An acidic surface interspersed with hydrophobic side chains poses a double problem for a binder: carboxylates that lose their water need polar partners, while the nonpolar groups beside them need close packing. The site considered here, on a TRAM domain-containing protein from Haloarcula, was of this kind, and the binder was an antibody Fv.

The target sequence was: MLKQQQRSCERASVVVSPMDDDGRMELRDVEADETYEVVDYIDSELATKLRSLSAGEAVNLELLSGSESGVFGAVRIESSGPSARFQ

The starting design was: VH: DVQLQESGPSLVKPSQTLSLTCSVTGDSDTFSMYSWIRKFPGNRLEYMGYVSLFGFVFYNPSLKSRISITRDTSKNQYYLDLNSVTTEDTATYYCANLFRMYWGQGTLVTVSA VL: DIVLTQSPATLSVTPGNSVSLSCRASQSVEDYLHWYQQKSHESPRLLIKYASTLESGIPSRFSGSGSGTDFTLSINSVETEDFGMYFCQQQYGSLNTFGGGTKLEIK

Backbone model:
Amino acid sequence: MLKQQQRSCERASVVVSPMDDDGRMELRDVEADETYEVVDYIDSELATKLRSLSAGEAVNLELLSGSESGVFGAVRIESSGPSARFQ
Amino acid sequence: DVQLQESGPSLVKPSQTLSLTCSVTGDSDTFSMYSWIRKFPGNRLEYMGYVSLFGFVFYNPSLKSRISITRDTSKNQYYLDLNSVTTEDTATYYCANLFRMYWGQGTLVTVSA
Amino acid sequence: DIVLTQSPATLSVTPGNSVSLSCRASQSVEDYLHWYQQKSHESPRLLIKYASTLESGIPSRFSGSGSGTDFTLSINSVETEDFGMYFCQQQYGSLNTFGGGTKLEIK
Repeated sequence: MLKQQQRSCERASVVVSPMDDDGRMELRDVEADETYEVVDYIDSELATKLRSLSAGEAVNLELLSGSESGVFGAVRIESSGPSARFQ
Repeated sequence: DVQLQESGPSLVKPSQTLSLTCSVTGDSDTFSMYSWIRKFPGNRLEYMGYVSLFGFVFYNPSLKSRISITRDTSKNQYYLDLNSVTTEDTATYYCANLFRMYWGQGTLVTVSA
Repeated sequence: DIVLTQSPATLSVTPGNSVSLSCRASQSVEDYLHWYQQKSHESPRLLIKYASTLESGIPSRFSGSGSGTDFTLSINSVETEDFGMYFCQQQYGSLNTFGGGTKLEIK
């Protein structure tokens, strides 16, 4: 069984593939220039918010790592730094 | 192709803990969130909560702290524990896949002295 | 809690005729509204997901429409196998809720 609570991280991301019927979505970490998957959500309310995102939309996520590299569970949408507040 | 099967006792005495298991077979390894729902006599449905692949849980506030939903990934099983039951907990209990919305067969649990 | 109100409670219909079932939400659920059929002694069967998307394997005589607070399930040319209970579910909030159901019965 995975020990998940100890691997939280935050990623400024852009949606690559919107959420599908299995609840999977693909995002690109802007800073690392890496694609990753979200396959789990802290609650269905967060899943609902993230399902509304289209390809190309930006989102800053707090994530928990799974056992598989590049696969995560979303914990919350984060308010990002000063650039978000200029909007 | 995914099959969900609820199992556990059909009769539970008041004040005991109701414990049910949902066994998942087929192509379920691509889905991470499973719910428990119950149907009371008179056809009213109540969402009880869910557990996710990473162990995130949500519980219906009306069930307060007497509910626990857990999983065993190695067995592909999901568990419901409902403590301190009363006759008002008599219902048919279902597990369901949250995203695909497939339901199991359901199991009737009667709470009676 | 988001309350779903289904109407009518019972709908009597002669096979071959068409019917519409209503589900109203107490606040917007966007398109996070699903429709199920449940026959006696069976598990719920998903018919329509996200307000209007027909689930694979469901006959095309079933259709769904609406968004926000007002939703409709339509059955064109009801068949004898369609009799049973129909209910809606919202999945917009973490606490999912269900409508009270509409019983579709033979006239």

All structures and outcomes came from computation, and none was measured experimentally. Numbering ran sequentially along each chain; binder residues are marked VH or VL, and unmarked residues are the target's. Each round was compared with the reference, the best design up to that point.

Round 1 swapped Y to S at VH position 50 and S to R at VH position 52. The tyrosine had rested against D43 and S44 and hydrogen-bonded to the S44 backbone, while the serine had bonded to D40. Predicted binding after these swaps was far weaker, and they were dropped. No reliable pose emerged; lost aromatic packing or crowding by arginine could have been responsible.

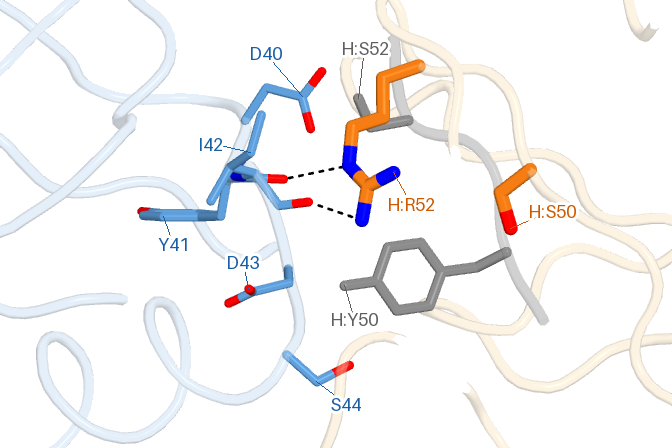
The swaps at VH positions 50 and 52, with old side chains in gray, new ones in orange and target residues D40 to S44 in blue. Throughout, dashed lines are the polar contacts of just the one model drawn; some don't hold up in repeat predictions, and the text doesn't count them.

Round 2 combined S to L at VH position 32 with Y to S at VL position 50. The serine had touched D40 and hydrogen-bonded to the V39 backbone, and the tyrosine had lain against R51. Applied to this binder, the pair was predicted to be detrimental and was discarded. The Fv could not be placed with confidence, leaving the cause unresolved.

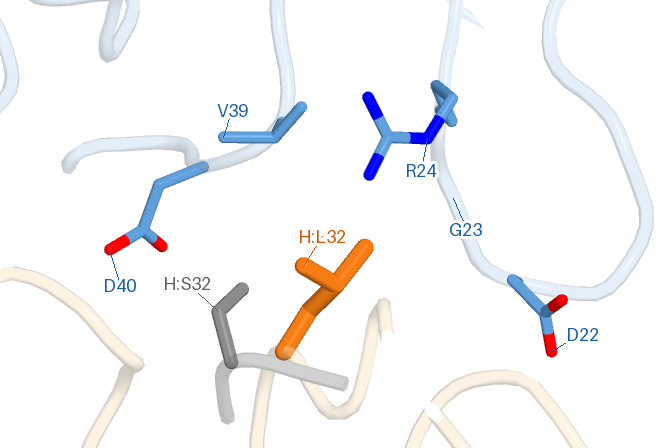
S to L at VH position 32, near D22, V39 and D40.

Round 3 swapped D to A at VL position 31, whose aspartate had formed a salt bridge with R51. With this swap, the target was expected to be held more tightly, and the variant became the reference. Alanine made no lasting contact, while VH L53 gained packing against D40 and VH F56 lost it. These shifts did not explain the gain, but the salt bridge appeared dispensable.

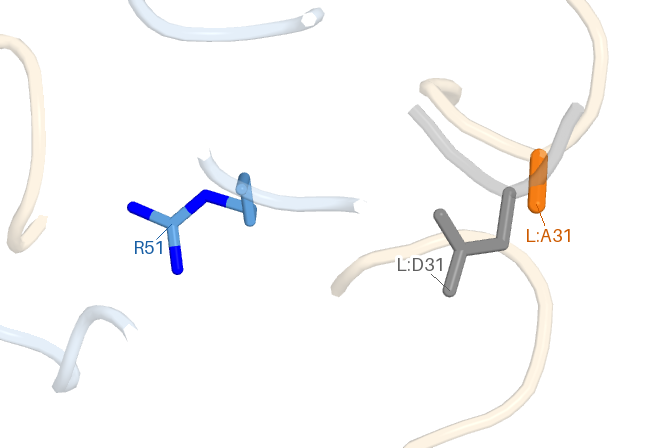
D to A at VL position 31, beside R51.

Round 4 swapped R to K at VH position 100, where arginine had formed salt bridges with D21 and D22. Modelled binding afterwards was far weaker, so arginine stayed. The pose was uncertain, but charge alone seemed insufficient: the broad guanidinium group probably spanned neighbouring carboxylates as a lysine amine could not.

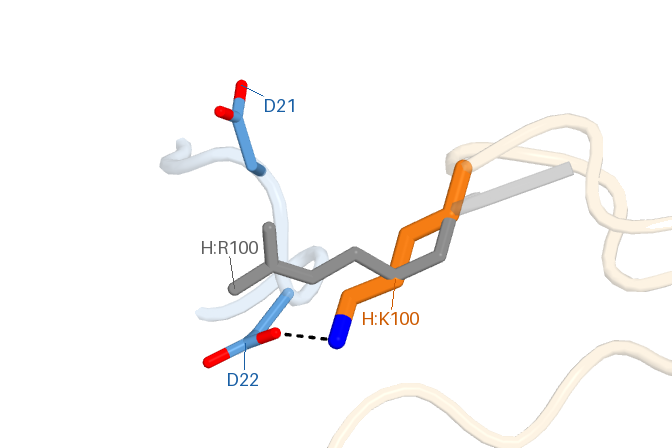
R to K at VH position 100, with D21 and D22.

Round 5 paired S to A at VH position 32 with F to Y at VH position 56. The serine by then only grazed D22, V39 and D40, whereas the phenylalanine sat against Y41, I42 and L64. The pair was predicted to be highly detrimental and was rejected. No dependable structure resulted. A hydroxyl may have been costly in that hydrophobic patch, although neither swap was tested alone.

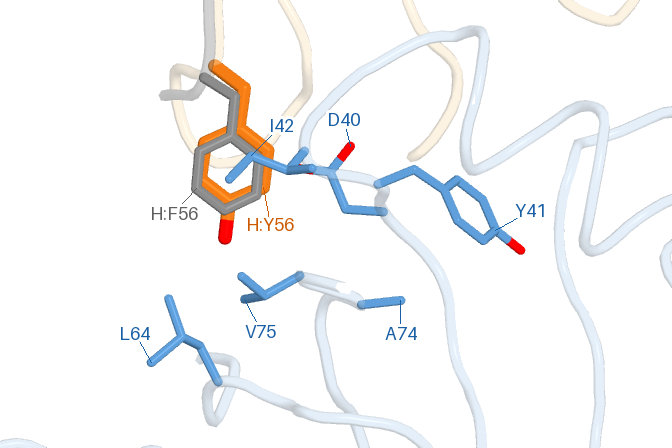
F to Y at VH position 56, among Y41, I42 and L64.

Round 6 swapped L to N at VH position 53 and Y to G at VL position 32. The leucine had engaged D40 through packing and its own backbone; the tyrosine had covered T48 and hydrogen-bonded to that residue's backbone. Had both been adopted, the expected hold on the target would have been far weaker. The complex was poorly defined, plausibly because both swaps removed packing surface.

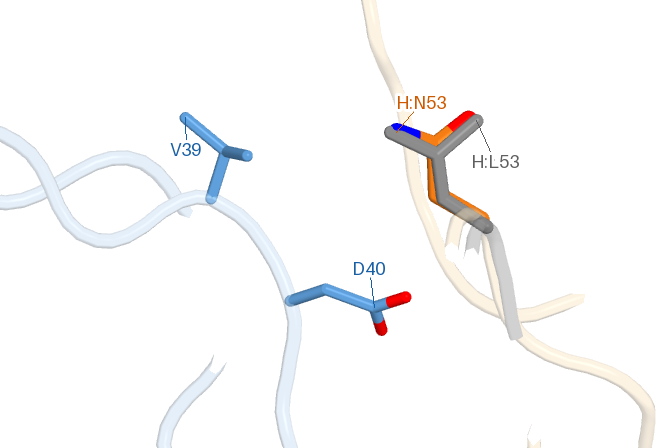
L to N at VH position 53, beside V39 and D40.

Round 7 introduced M to F at VH position 33 and S to N at VL position 94. The methionine had contacted D43, and the serine had only brushed S44 and E45. Computed binding after the swaps was stronger, and both entered the reference. VH F33 lay against Y41, D43 and S44, while VL N94 hydrogen-bonded to D43, S44 and the backbone of S44 and E45. VH F54 lost contact with S65, and VH R100 its salt bridge to D21. The wider ring, the amide's fit to the start of the target helix, or both presumably outweighed these losses.

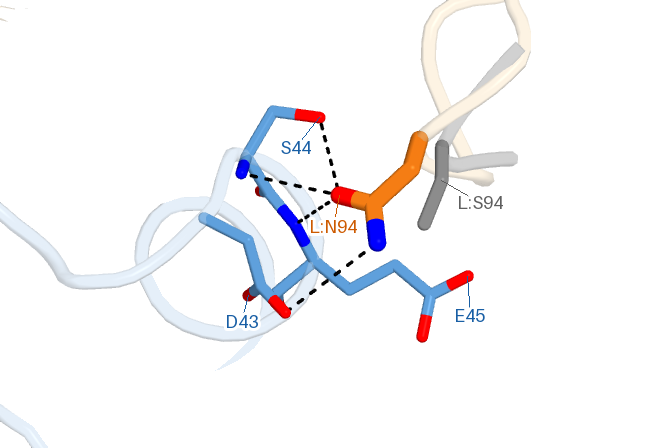
S to N at VL position 94, with D43, S44 and E45.

Round 8 swapped L to R at VH position 53 and G to S at VH position 55. The leucine had leaned on D40, which the glycine scarcely reached. In this binder, the swaps were predicted to be strongly detrimental and were not kept. Serine added no contact. Arginine preserved the backbone bond and packed against V39 and D40, but lay near R24, suggesting charge repulsion.

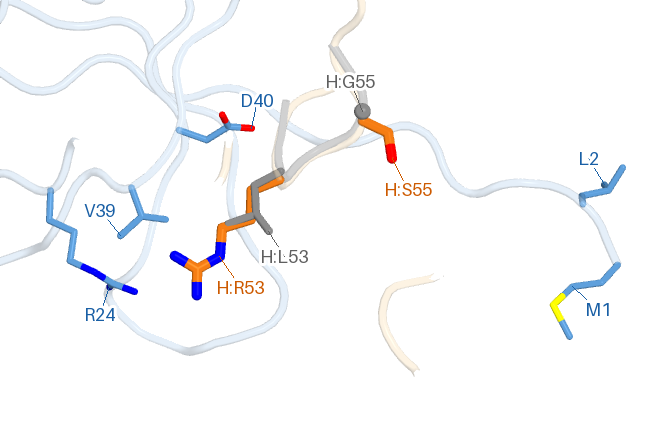
L to R at VH position 53 and G to S at VH position 55, near R24, V39 and D40.

Round 9 swapped L to G at VH position 53, removing the side chain that lay against D40. With glycine there, the target was predicted to be held far more weakly, and leucine remained. No trustworthy pose was found. Since glycine can still make backbone hydrogen bonds, leucine probably contributed nonpolar packing or steadied the loop.

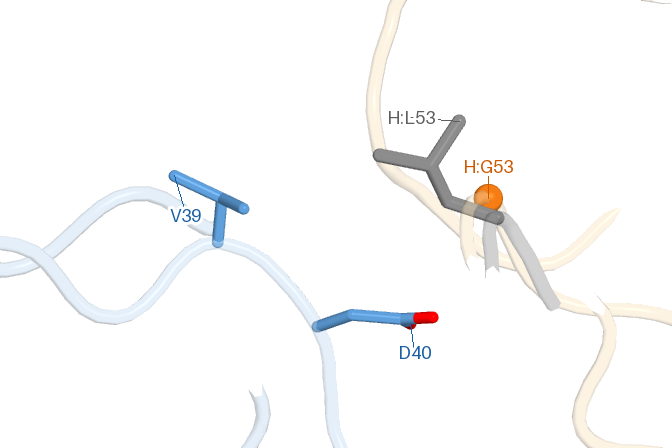
L to G at VH position 53, with V39 and D40.

Round 10 combined K to N at VL position 49 with N to R at VL position 94. The framework lysine had formed a salt bridge with D21, and the asparagine had hydrogen-bonded along D43 to E45. Predicted binding afterwards was far weaker, and the reference stood. The binding geometry was unsettled; either the lost salt bridge or the lost amide could have mattered.

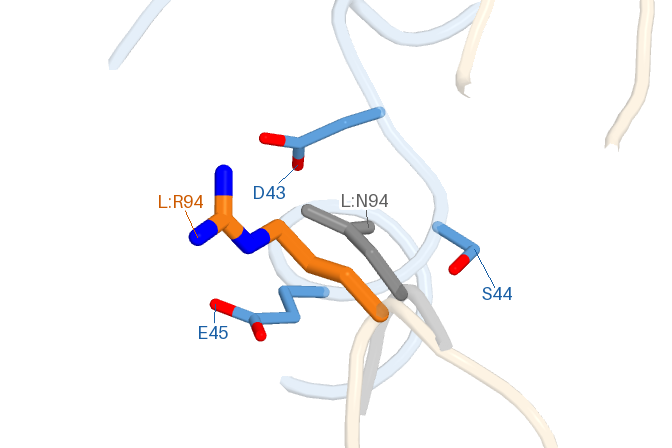
N to R at VL position 94, laid onto the earlier pose beside D43, S44 and E45.

Round 11 swapped F to L at VH position 33 and L to F at VH position 98. The former residue had covered Y41, D43 and S44, and the latter had just reached S44. The exchange was predicted to be roughly neutral and was not retained. VH L33 had no steady contact, but VH F98 packed against S44 and VH F54 regained S65, so gains may have offset losses.

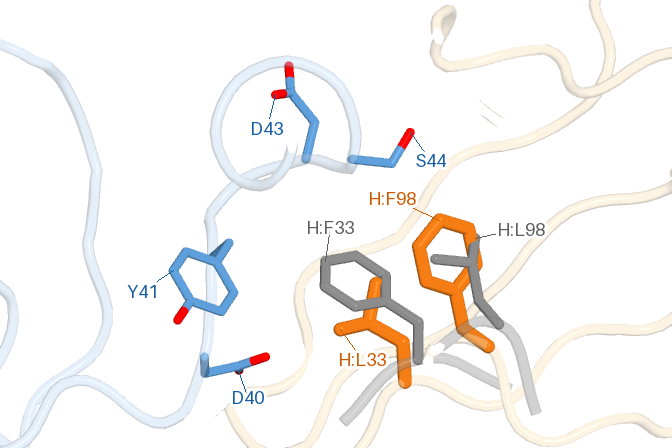
F to L at VH position 33 and L to F at VH position 98, with Y41, D43 and S44.

Round 12 swapped F to V at VH position 31 and G to P at VH position 55, residues that had skimmed D22 and D40, respectively. Were the pair adopted, the modelled hold would be far weaker, so it was set aside. Neither new residue made stable contact, and VH F54 traded V39 for L64 and S65. Proline may have distorted the loop; both variants lacking this glycine fared badly, though each carried another swap.

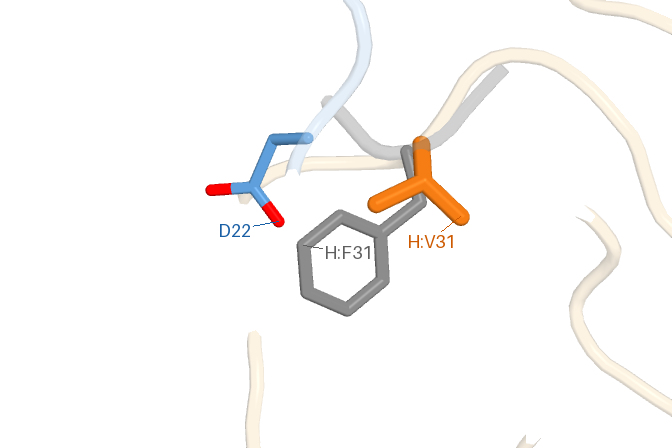
F to V at VH position 31, near D22.

Round 13 swapped F to S at VH position 31 and L to Q at VH position 98, where the old side chains had made glancing contact with D22 and S44. Computed binding after these swaps was stronger, and the variant became the reference. VH S31 hydrogen-bonded to D22 and VH Q98 to S44, while VH L53 gained packing against V39. Polar partners probably suited these polar groups better, although the two contributions were not separated.

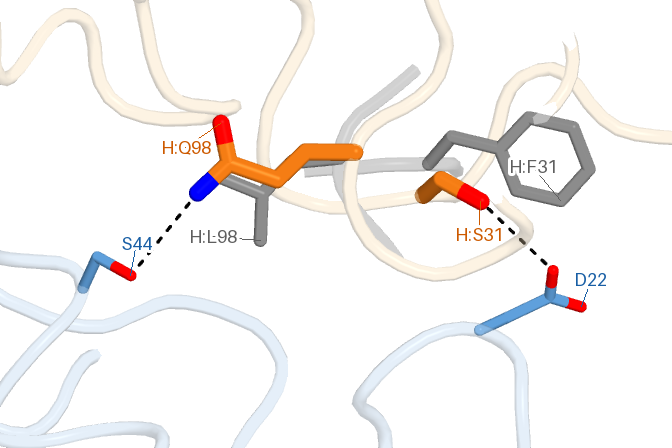
F to S at VH position 31 and L to Q at VH position 98, with D22 and S44.

Round 14 introduced D to K at VH position 29 and A to D at VL position 31; neither old residue had touched the target consistently. The pair was predicted to be about neutral, leaving the reference unchanged. Lysine found no partner, whereas aspartate restored the R51 salt bridge. VL Y32 also bonded to R51, VH F54 reached S65 and VH F99 reached M19, yet these added contacts brought no clear benefit.

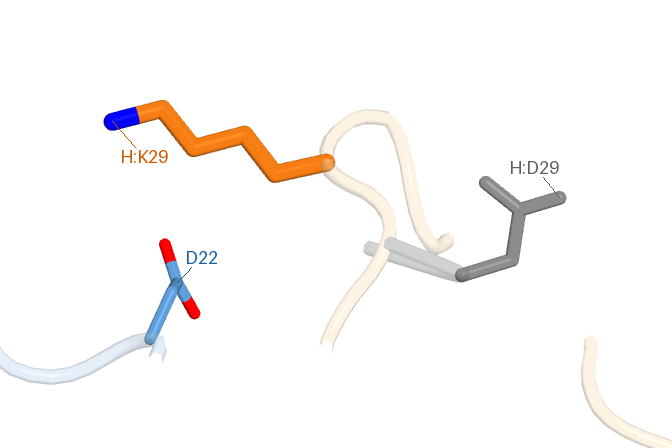
D to K at VH position 29, near D22, with the old binder laid onto the new pose.

Round 15 swapped F to M at VH position 56, whose ring had contacted Y41, I42 and L64. With methionine, the target was expected to be held more weakly, and the swap was dropped. Only the I42 contact survived, suggesting that a slender, flexible chain could not cover the patch.

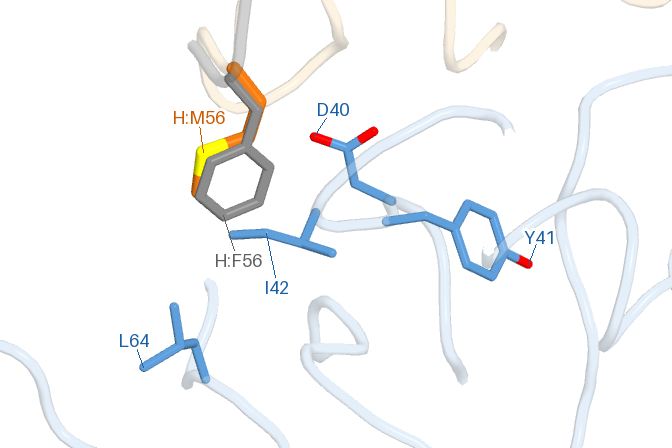
F to M at VH position 56, among Y41, I42 and L64.

The best design came from round 13 and carried VH S31, F33 and Q98 together with VL A31 and N94. Its interface was confidently modelled, and its predicted binding was far better than at the start.

Its sequence was: VH: DVQLQESGPSLVKPSQTLSLTCSVTGDSDTSSFYSWIRKFPGNRLEYMGYVSLFGFVFYNPSLKSRISITRDTSKNQYYLDLNSVTTEDTATYYCANQFRMYWGQGTLVTVSA VL: DIVLTQSPATLSVTPGNSVSLSCRASQSVEAYLHWYQQKSHESPRLLIKYASTLESGIPSRFSGSGSGTDFTLSINSVETEDFGMYFCQQQYGNLNTFGGGTKLEIK

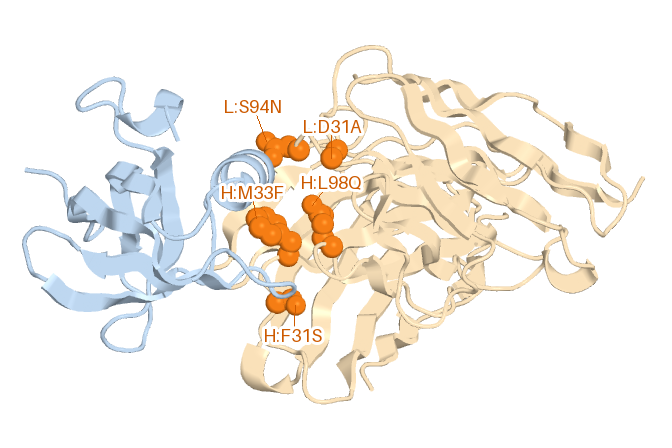
The final complex, with the target in pale blue, the binder in pale orange and side chains changed from the start as orange spheres.

Overall, the predictions favored nonpolar packing along V39 to S44 and the adjacent strands, supplied by VH F33, Y50, L53, F54 and F56, with VH F99 against Y41 and A47 and VL Y32 and Y50 along the helix. Around this packing, they favored neutral hydrogen-bonding side chains: VH S31 for D22, VH S52 for D40, VH Q98 for S44 and VL N94 for D43 to E45. Single swaps gave the firmest evidence, supporting arginine at VH 100 beside D21 and D22, leucine at VH 53, phenylalanine at VH 56 and alanine at VL 31. The predictions argued against treating lysine as equivalent to arginine, trimming the side chains at VH 53 and 56, or assuming that every salt bridge helped. More tentatively, they disfavored positive charge near R24 and replacement of VH G55.